# Substitutions in a minibinder against a Rubrivivax MIP18 family-like protein

A phenylalanine juts from a helix beside an exposed strand edge on the target, a MIP18 family-like domain-containing protein from Rubrivivax. Charged side chains surround its ring, and this mixed surface was the site for a 94-residue minibinder. All structures and binding changes here were predicted by computation, and none was measured.

Target sequence: MPSHAGCGGGFGRPCPAPELRGNPALVHGVLQSLRGVVDADGGNIVDRQLVKALHIGEDEAELTLAFPPSCGAGRDLAEGAFHALRRALPDTDVYVRHAV

Starting binder sequence: HILREILRKSIDFRKAVLAKGLSEEEMRRENDAFINALPPEYAGYLTGMEFLDTKGEAASVVLTFQDGDEVLEVEFADSAAAQRENLARAEALQ

Structure prediction before any mutation:
């Protein structure tokens, strides 16, 4: 199926729900910001289940995306997610990485 | 082999942009342009990409390429100081 045509090796394991950690109100607000990160078709990374994990601590935030970096369209999404996190959390250390 | 070619291209790029005296925003744009312009044949070797912004350090992006057992990490930083450090590390790998 075209919807499952994977970017090659490094594809992360499916996760039915994202792993969310941190202050619930802050996590919710960041997820709302991440809904602004869309691909060319207008689908956002949250509703398309491309967020594997979002951990927000006191001094740092880490977002793990559920796709490998070898996906060309995925690189644009990762950069968009990074800027969304920096905007939402301007005083927090921010990390965005891909699932392997 | 392909990883040596990628390393060489990244070194040449860093030398070129460091010669320009760019602001952080301008350096970020150059880094993004280089990454987005990488030939498609390198995409199959790209196994990792991490964006990071830690307070007290310039924002940067780290790419990881792998060819069999060989691994190459290249980092592109927004500040000229950090990019100079990255260039020195890359030159040591040659």
């Amino acid at each position: 199926m075209p919807s499952h045509a994977g970017c090659g090796g490094g594809f992360g394991r499916p996760c039915p729900a994202p792993e969310l950690r941190g202050n619930p109100a802050l996590v919710h607000g960041v997820l709302q910001s991440l809904r602004g990160v869309v691909d060319a078709d207008g689908g956002n990374i949250v509703d398309r289940q491309l967020v594997k994990a979002l951990h927000i601590g006191e001094d740092e935030a880490e977002l793990t995306l559920a796709f490998p970096p070898s996906c060309g369209a995925g690189r644009d999404l990762a950069e968009g997610a990074f800027h969304a996190l920096r905007r939402a959390l301007p005083d927090t250390d921010v990390y965005v990485r891909h699932a392997v | 082999h392909i990883l040596r070619e990628i390393l060489r291209k990244s070194i040449d790029f860093r030398k070129a942009v460091l010669a320009k005296g760019l602001s952080e925003e301008e350096m970020r744009r150059e880094n993004d342009a280089f990454i987005n312009a990488l030939p498609p044949e390198y995409a199959g070797y790209l196994t990792g990409m991490e964006f990071l912004d830690t307070k007290g350090e310039a924002a940067s992006v780290v790419l990881t390429f792998q060819d069999g057992d060989e691994v190459l990490e290249v980092e592109f930083a927004d500040s000229a100081a950090a990019q100079r450090e990255n260039l020195a590390r890359a030159e040591a790998l040659q």

In the starting model, the binder's first strand paired with the target's strand edge, and its second helix lay near the target helix bearing Phe82. Each round was compared with the parent sequence, meaning the best design up to that point.

## Round 1: Leu46 to His and Phe51 to Ile

Engineered into the parent sequence, Leu46 to His and Phe51 to Ile greatly loosened predicted binding. The binder's Leu46, in a loop, had rested on target Pro69, while Phe51 reached from the strand to target Ala78, Glu79 and Phe82. The variant could not be placed reliably. Lost hydrophobic packing was a plausible cause, though neither substitution could be blamed alone.

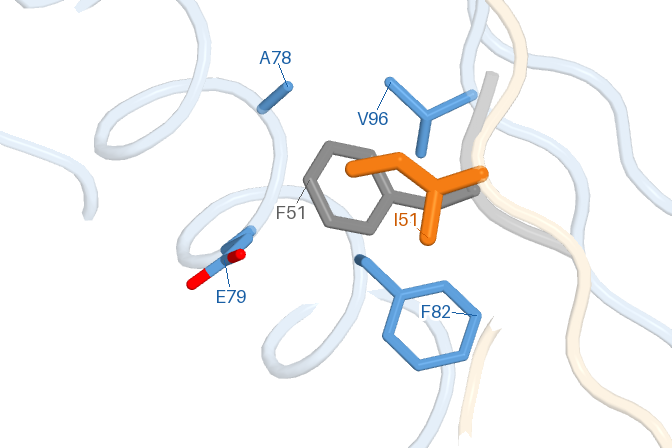
Phe51 to Ile near target Ala78, Glu79, Phe82 and Val96, with the old side chain gray, the new one orange and target residues blue. The close-ups each come from a single predicted structure, whose polar contacts are dashed; the text goes by what most predictions agree on, which may be fewer bonds.

## Round 2: Leu46 to Asp and Glu50 to His

Predicted affinity after Leu46 to Asp and Glu50 to His stood far below that of the parent sequence. A carboxylate replaced the leucine against target Pro69, and the strand lost the acid lying against target Arg97. Either change could have hurt, and again no trustworthy pose emerged.

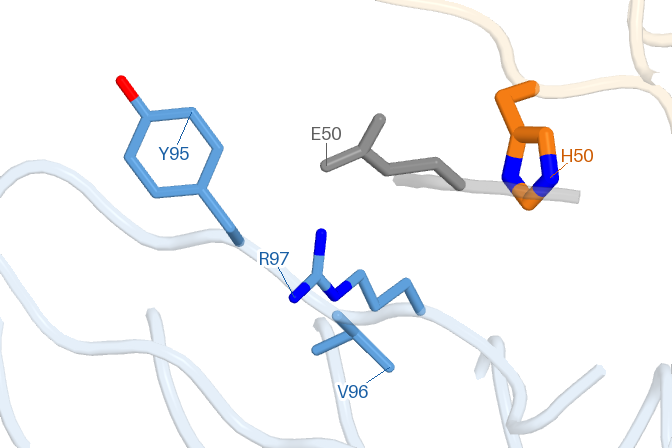
Glu50 to His, laid onto the earlier design's pose, with target Tyr95, Val96 and Arg97.

## Round 3: Asp53 to Asn

With Asp53 to Asn, the modelled complex seemed just as tightly bound, and the parent sequence was retained. This strand residue still touched target Phe82 and Arg86 and kept its backbone hydrogen bond with Val94. Its salt bridge to Arg86 became a hydrogen bond, suggesting that a neutral polar group would serve.

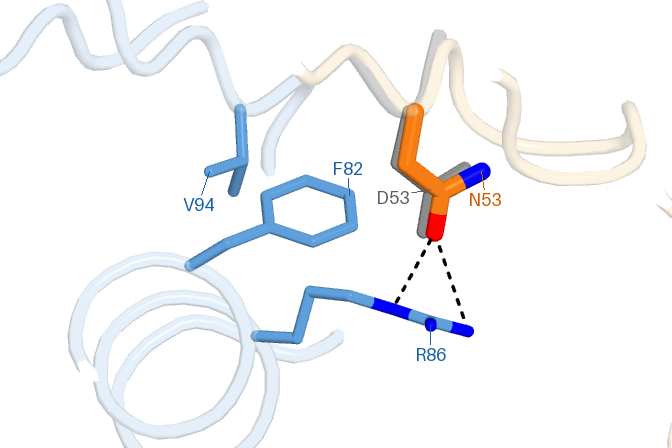
Asp53 to Asn with target Phe82, Arg86 and Val94.

## Round 4: Leu52 to Arg

I'd call Leu52 to Arg a winner for predicted binding, and it was carried forward. Both side chains reached from the strand to target Tyr95, whose ring can accommodate either an aliphatic chain or a guanidinium group. The new contacts lay elsewhere: binder Arg28, Asp32 and Phe51 met target His83, Glu79 and Val96, respectively. The binder may have settled differently, but the local contact did not explain the gain.

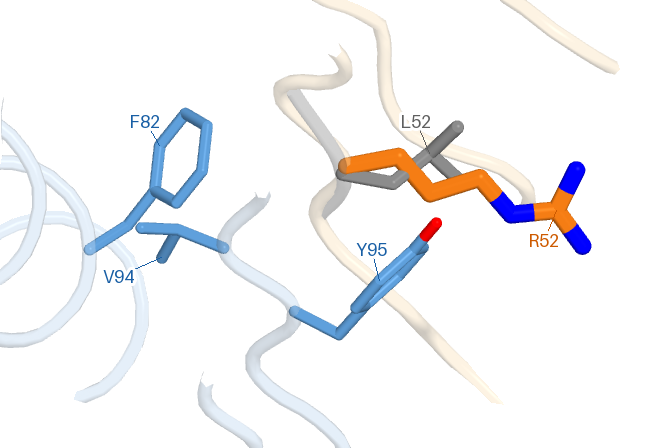
Leu52 to Arg with target Phe82, Val94 and Tyr95.

## Round 5: Pro40 to Asp

Introducing Pro40 to Asp preserved computed binding, and it was not adopted. Neither residue at this position in the binder's second helix made lasting contact with the target, which probably explained the indifference.

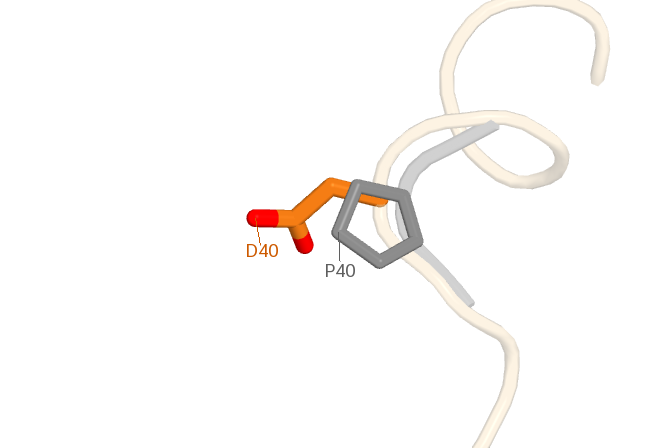
Pro40 to Asp, with no target residue near enough to draw.

## Round 6: Asp32 to Met

Expected affinity after Asp32 to Met rose above that of the parent sequence, and the substitution was kept. The aspartate, on the second helix, had held a negative charge close to target Glu79. Methionine lay against the same glutamate, which now also formed a salt bridge with binder Arg28. I read this as repulsion relieved with packing preserved.

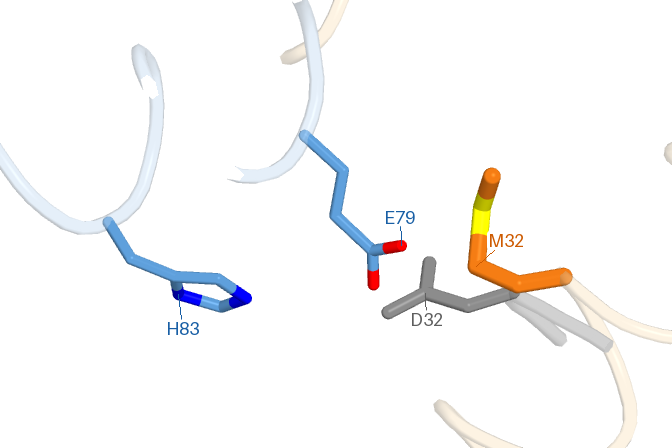
Asp32 to Met with target Glu79 and His83.

## Round 7: Met32 to Asp and Glu50 to Met

With Met32 to Asp and Glu50 to Met, the modelled complex seemed much more loosely bound. The like charge returned beside target Glu79. The binder's Glu50 had by now formed a salt bridge with target Arg97, and methionine kept the packing but lost that pairing. Both electrostatic changes probably contributed.

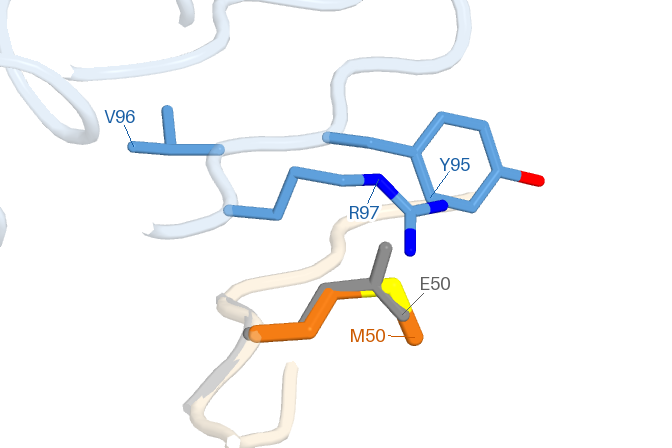
Glu50 to Met with target Tyr95, Val96 and Arg97.

## Round 8: Glu50 to His

On its own, Glu50 to His counted as a loser for predicted binding. Histidine still lay against target Arg97 but made no salt bridge, pointing to a need for negative charge here. Farther along, binder Lys55 also let go of target Pro90 and Thr92.

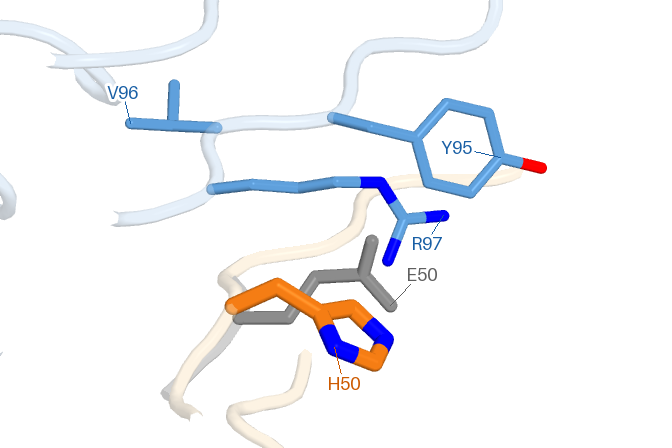
Glu50 to His with target Tyr95, Val96 and Arg97.

## Round 9: Gly48 to Val and Lys55 to Asn

Built into the parent sequence, Gly48 to Val and Lys55 to Asn sharply weakened predicted binding. On the strand, glycine had only grazed target Pro69, and valine merely brushed Pro69, His98 and Ala99. In the following loop, asparagine kept the backbone hydrogen bond to target Asp93 and gained a bond to the Asp91 backbone. However, it gave up lysine's bond to the Pro90 backbone and its packing against Asp91 and Thr92. Shorter reach or the loss of glycine's flexibility could have been responsible.

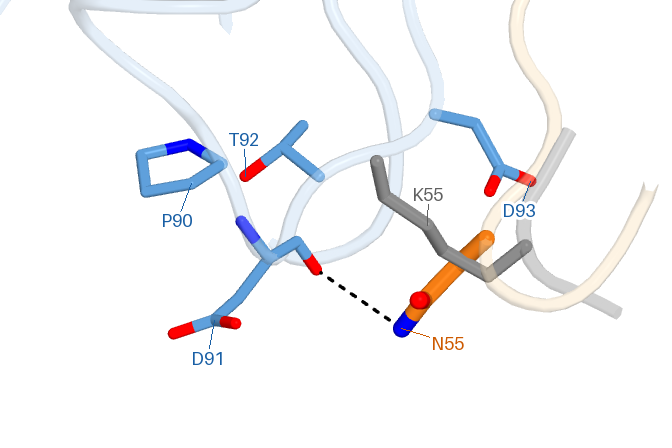
Lys55 to Asn with target Pro90, Asp91, Thr92 and Asp93.

## Round 10: Met32 to Gly

Computed affinity after Met32 to Gly fell below that of the parent sequence. Glycine lost the contact with target Glu79, and it also tends to destabilize helices. Methionine therefore seemed to offer more than the mere absence of a negative charge.

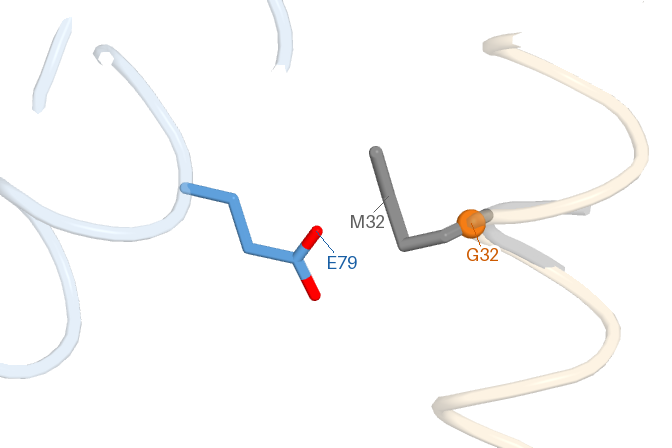
Met32 to Gly with target Glu79.

## Round 11: Asn36 to Lys

With Asn36 to Lys, the predicted complex looked as tightly bound as before, so asparagine stayed. From the second helix it had only skimmed target Arg75 and Asp76, whereas lysine formed salt bridges with Asp76 and Glu79. These brought no clear benefit, perhaps because surface ion pairs often barely repay the cost of shedding water.

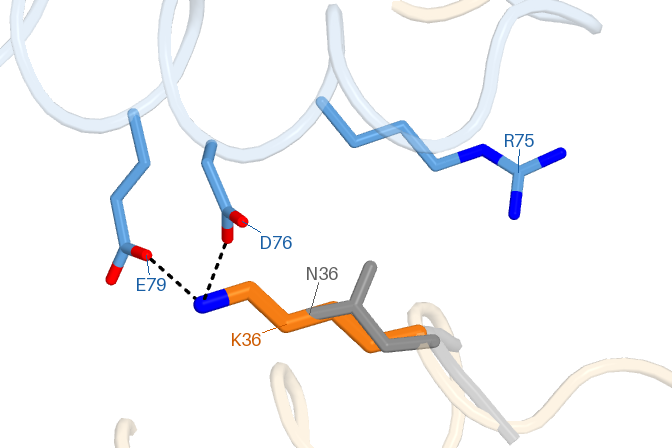
Asn36 to Lys with target Arg75, Asp76 and Glu79.

## Round 12: Phe51 to Glu and Asp53 to Leu

I'd rate Phe51 to Glu with Asp53 to Leu a losing pair for predicted binding. Glutamate still touched target Phe82, but lost the ring's packing against Ala78, Glu79 and Val96 and brought a like charge near Glu79. Leucine stayed against target Phe82 and Arg86 without the salt bridge. Both backbone hydrogen bonds survived, so the cost probably lay in the side chains, in unknown shares.

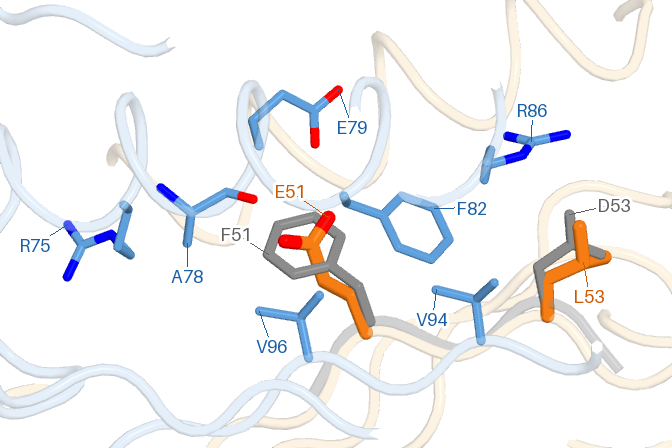
Phe51 to Glu and Asp53 to Leu with target Arg75, Ala78, Glu79, Phe82, Arg86, Val94 and Val96.

## Round 13: Arg52 to Val

Placed in the parent sequence, Arg52 to Val left modelled binding about the same, and arginine was retained. Valine lay on target Tyr95 as arginine had, so positive charge appeared unnecessary. Valine's preference for strands may have helped, but the contacts did not show why it matched arginine when leucine had not.

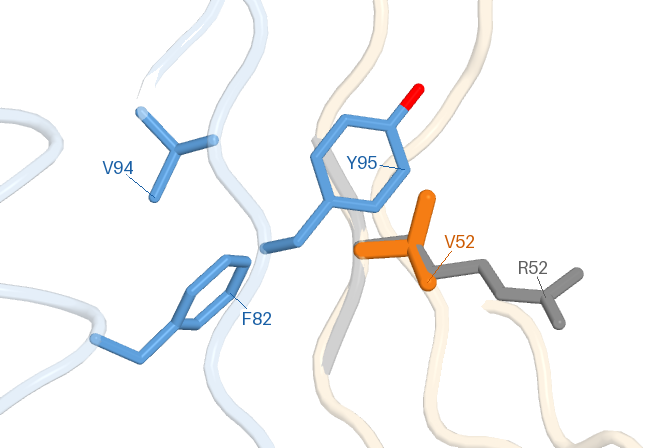
Arg52 to Val with target Phe82, Val94 and Tyr95.

## Round 14: Pro39 to Ala and Thr54 to Arg

Predicted affinity after Pro39 to Ala and Thr54 to Arg stood above that of the parent sequence, and both were carried forward. In the second helix, alanine met target Arg75 where proline had made no stable contact, and binder Asn36 gained a hydrogen bond to that arginine. In the loop, Arg54 kept threonine's contact with target Asp93 and traded a hydrogen bond to Tyr95 for packing against it. A more regular helix or a positive charge near Asp93 could have helped, but neither substitution was tried alone.

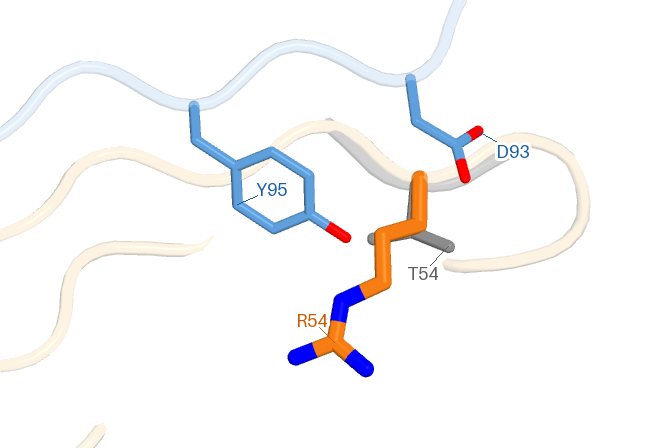
Thr54 to Arg with target Asp93 and Tyr95.

## Round 15: Glu50 to Arg

With Glu50 to Arg, the computed complex seemed more loosely bound. The new side chain still touched target Arg97, but a positive charge now stood where the salt bridge had been. As with histidine, packing alone was apparently not enough.

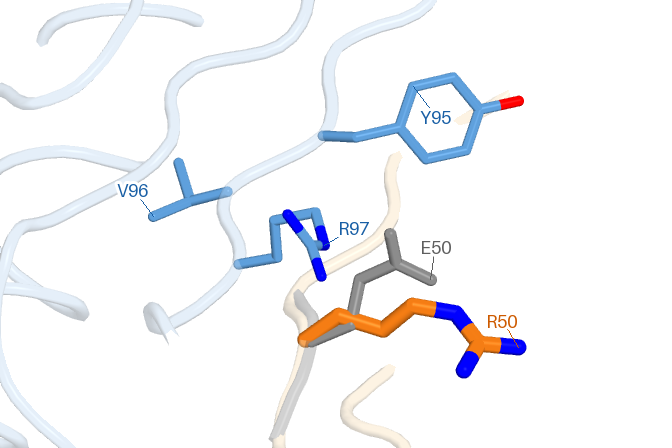
Glu50 to Arg with target Tyr95, Val96 and Arg97.

## Round 16: Asn36 to Gln

I'd call Asn36 to Gln neutral for predicted binding, and it was not kept. The longer amide retained the hydrogen bond to target Arg75, leaned against that residue and also bonded to Asp76. Meanwhile binder Met49 slipped off target Pro69, possibly offsetting any gain.

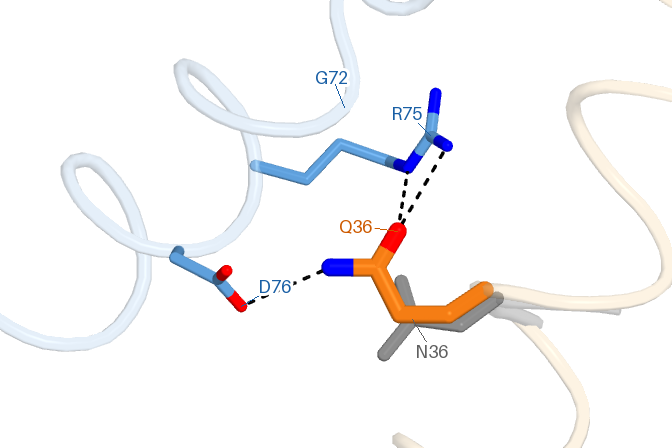
Asn36 to Gln with target Gly72, Arg75 and Asp76.

## Round 17: Asp53 to Asn and Arg54 to Lys

Expected affinity after Asp53 to Asn and Arg54 to Lys stood level with that of the parent sequence, which remained unchanged. Asparagine again replaced the salt bridge to target Arg86 with a hydrogen bond, and lysine took over arginine's contacts with target Asp93 and Tyr95. These conservative substitutions seemed to preserve what mattered.

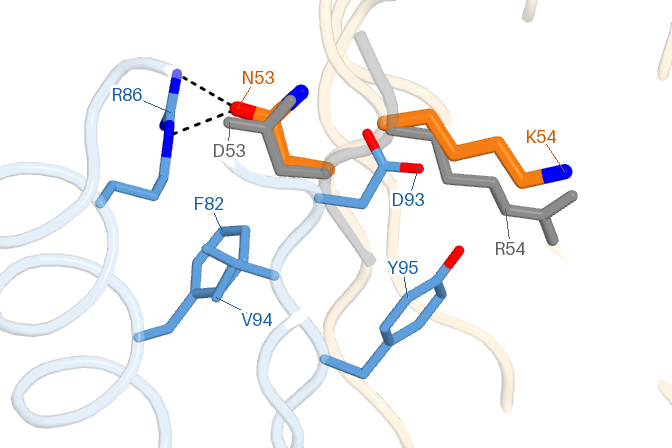
Asp53 to Asn and Arg54 to Lys with target Phe82, Arg86, Asp93, Val94 and Tyr95.

## The resulting design and the target's preferences

The best design came from round 14 and carried Asp32 to Met, Pro39 to Ala, Leu52 to Arg and Thr54 to Arg. Its predicted binding was far better than that of the start, and its interface was modelled with confidence.

Final binder sequence: HILREILRKSIDFRKAVLAKGLSEEEMRRENMAFINALAPEYAGYLTGMEFRDRKGEAASVVLTFQDGDEVLEVEFADSAAAQRENLARAEALQ

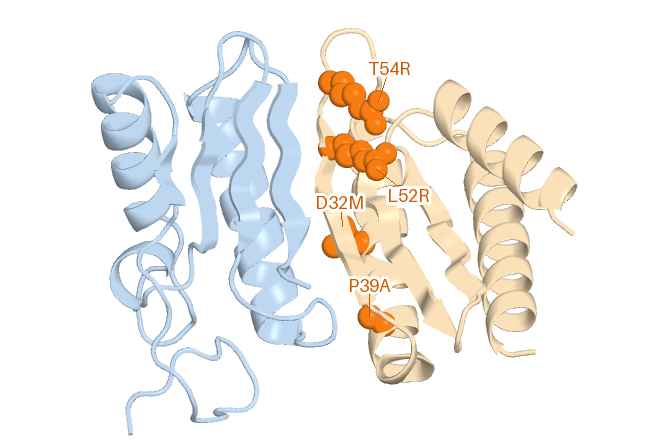
The whole final complex, with the target pale blue, the binder pale orange and side chains that differ from the start as orange spheres.

The predictions favored a binder strand whose Met49, Phe51 and Asp53 paired through the backbone with target His98, Val96 and Val94. Along it, the clearest preference was for glutamate at 50, facing target Arg97. Arginine or valine served at 52 against target Tyr95, and aspartate or asparagine at 53 beside target Arg86. The binder's aromatic Phe51 against target Phe82, hydrophobic Leu46, small Gly48 and long Lys55 all looked worth keeping, although each was changed only alongside another residue.

On the binder helix, the predictions favored an uncharged side chain such as methionine at 32, long enough to reach target Glu79. Alanine at 39 was favored jointly with a long basic residue at loop position 54, while positions 36 and 40 tolerated the substitutions tried. The models argued against placing acids near target Glu79, stripping the side chain from binder position 32, or giving up the salt bridge to target Arg97.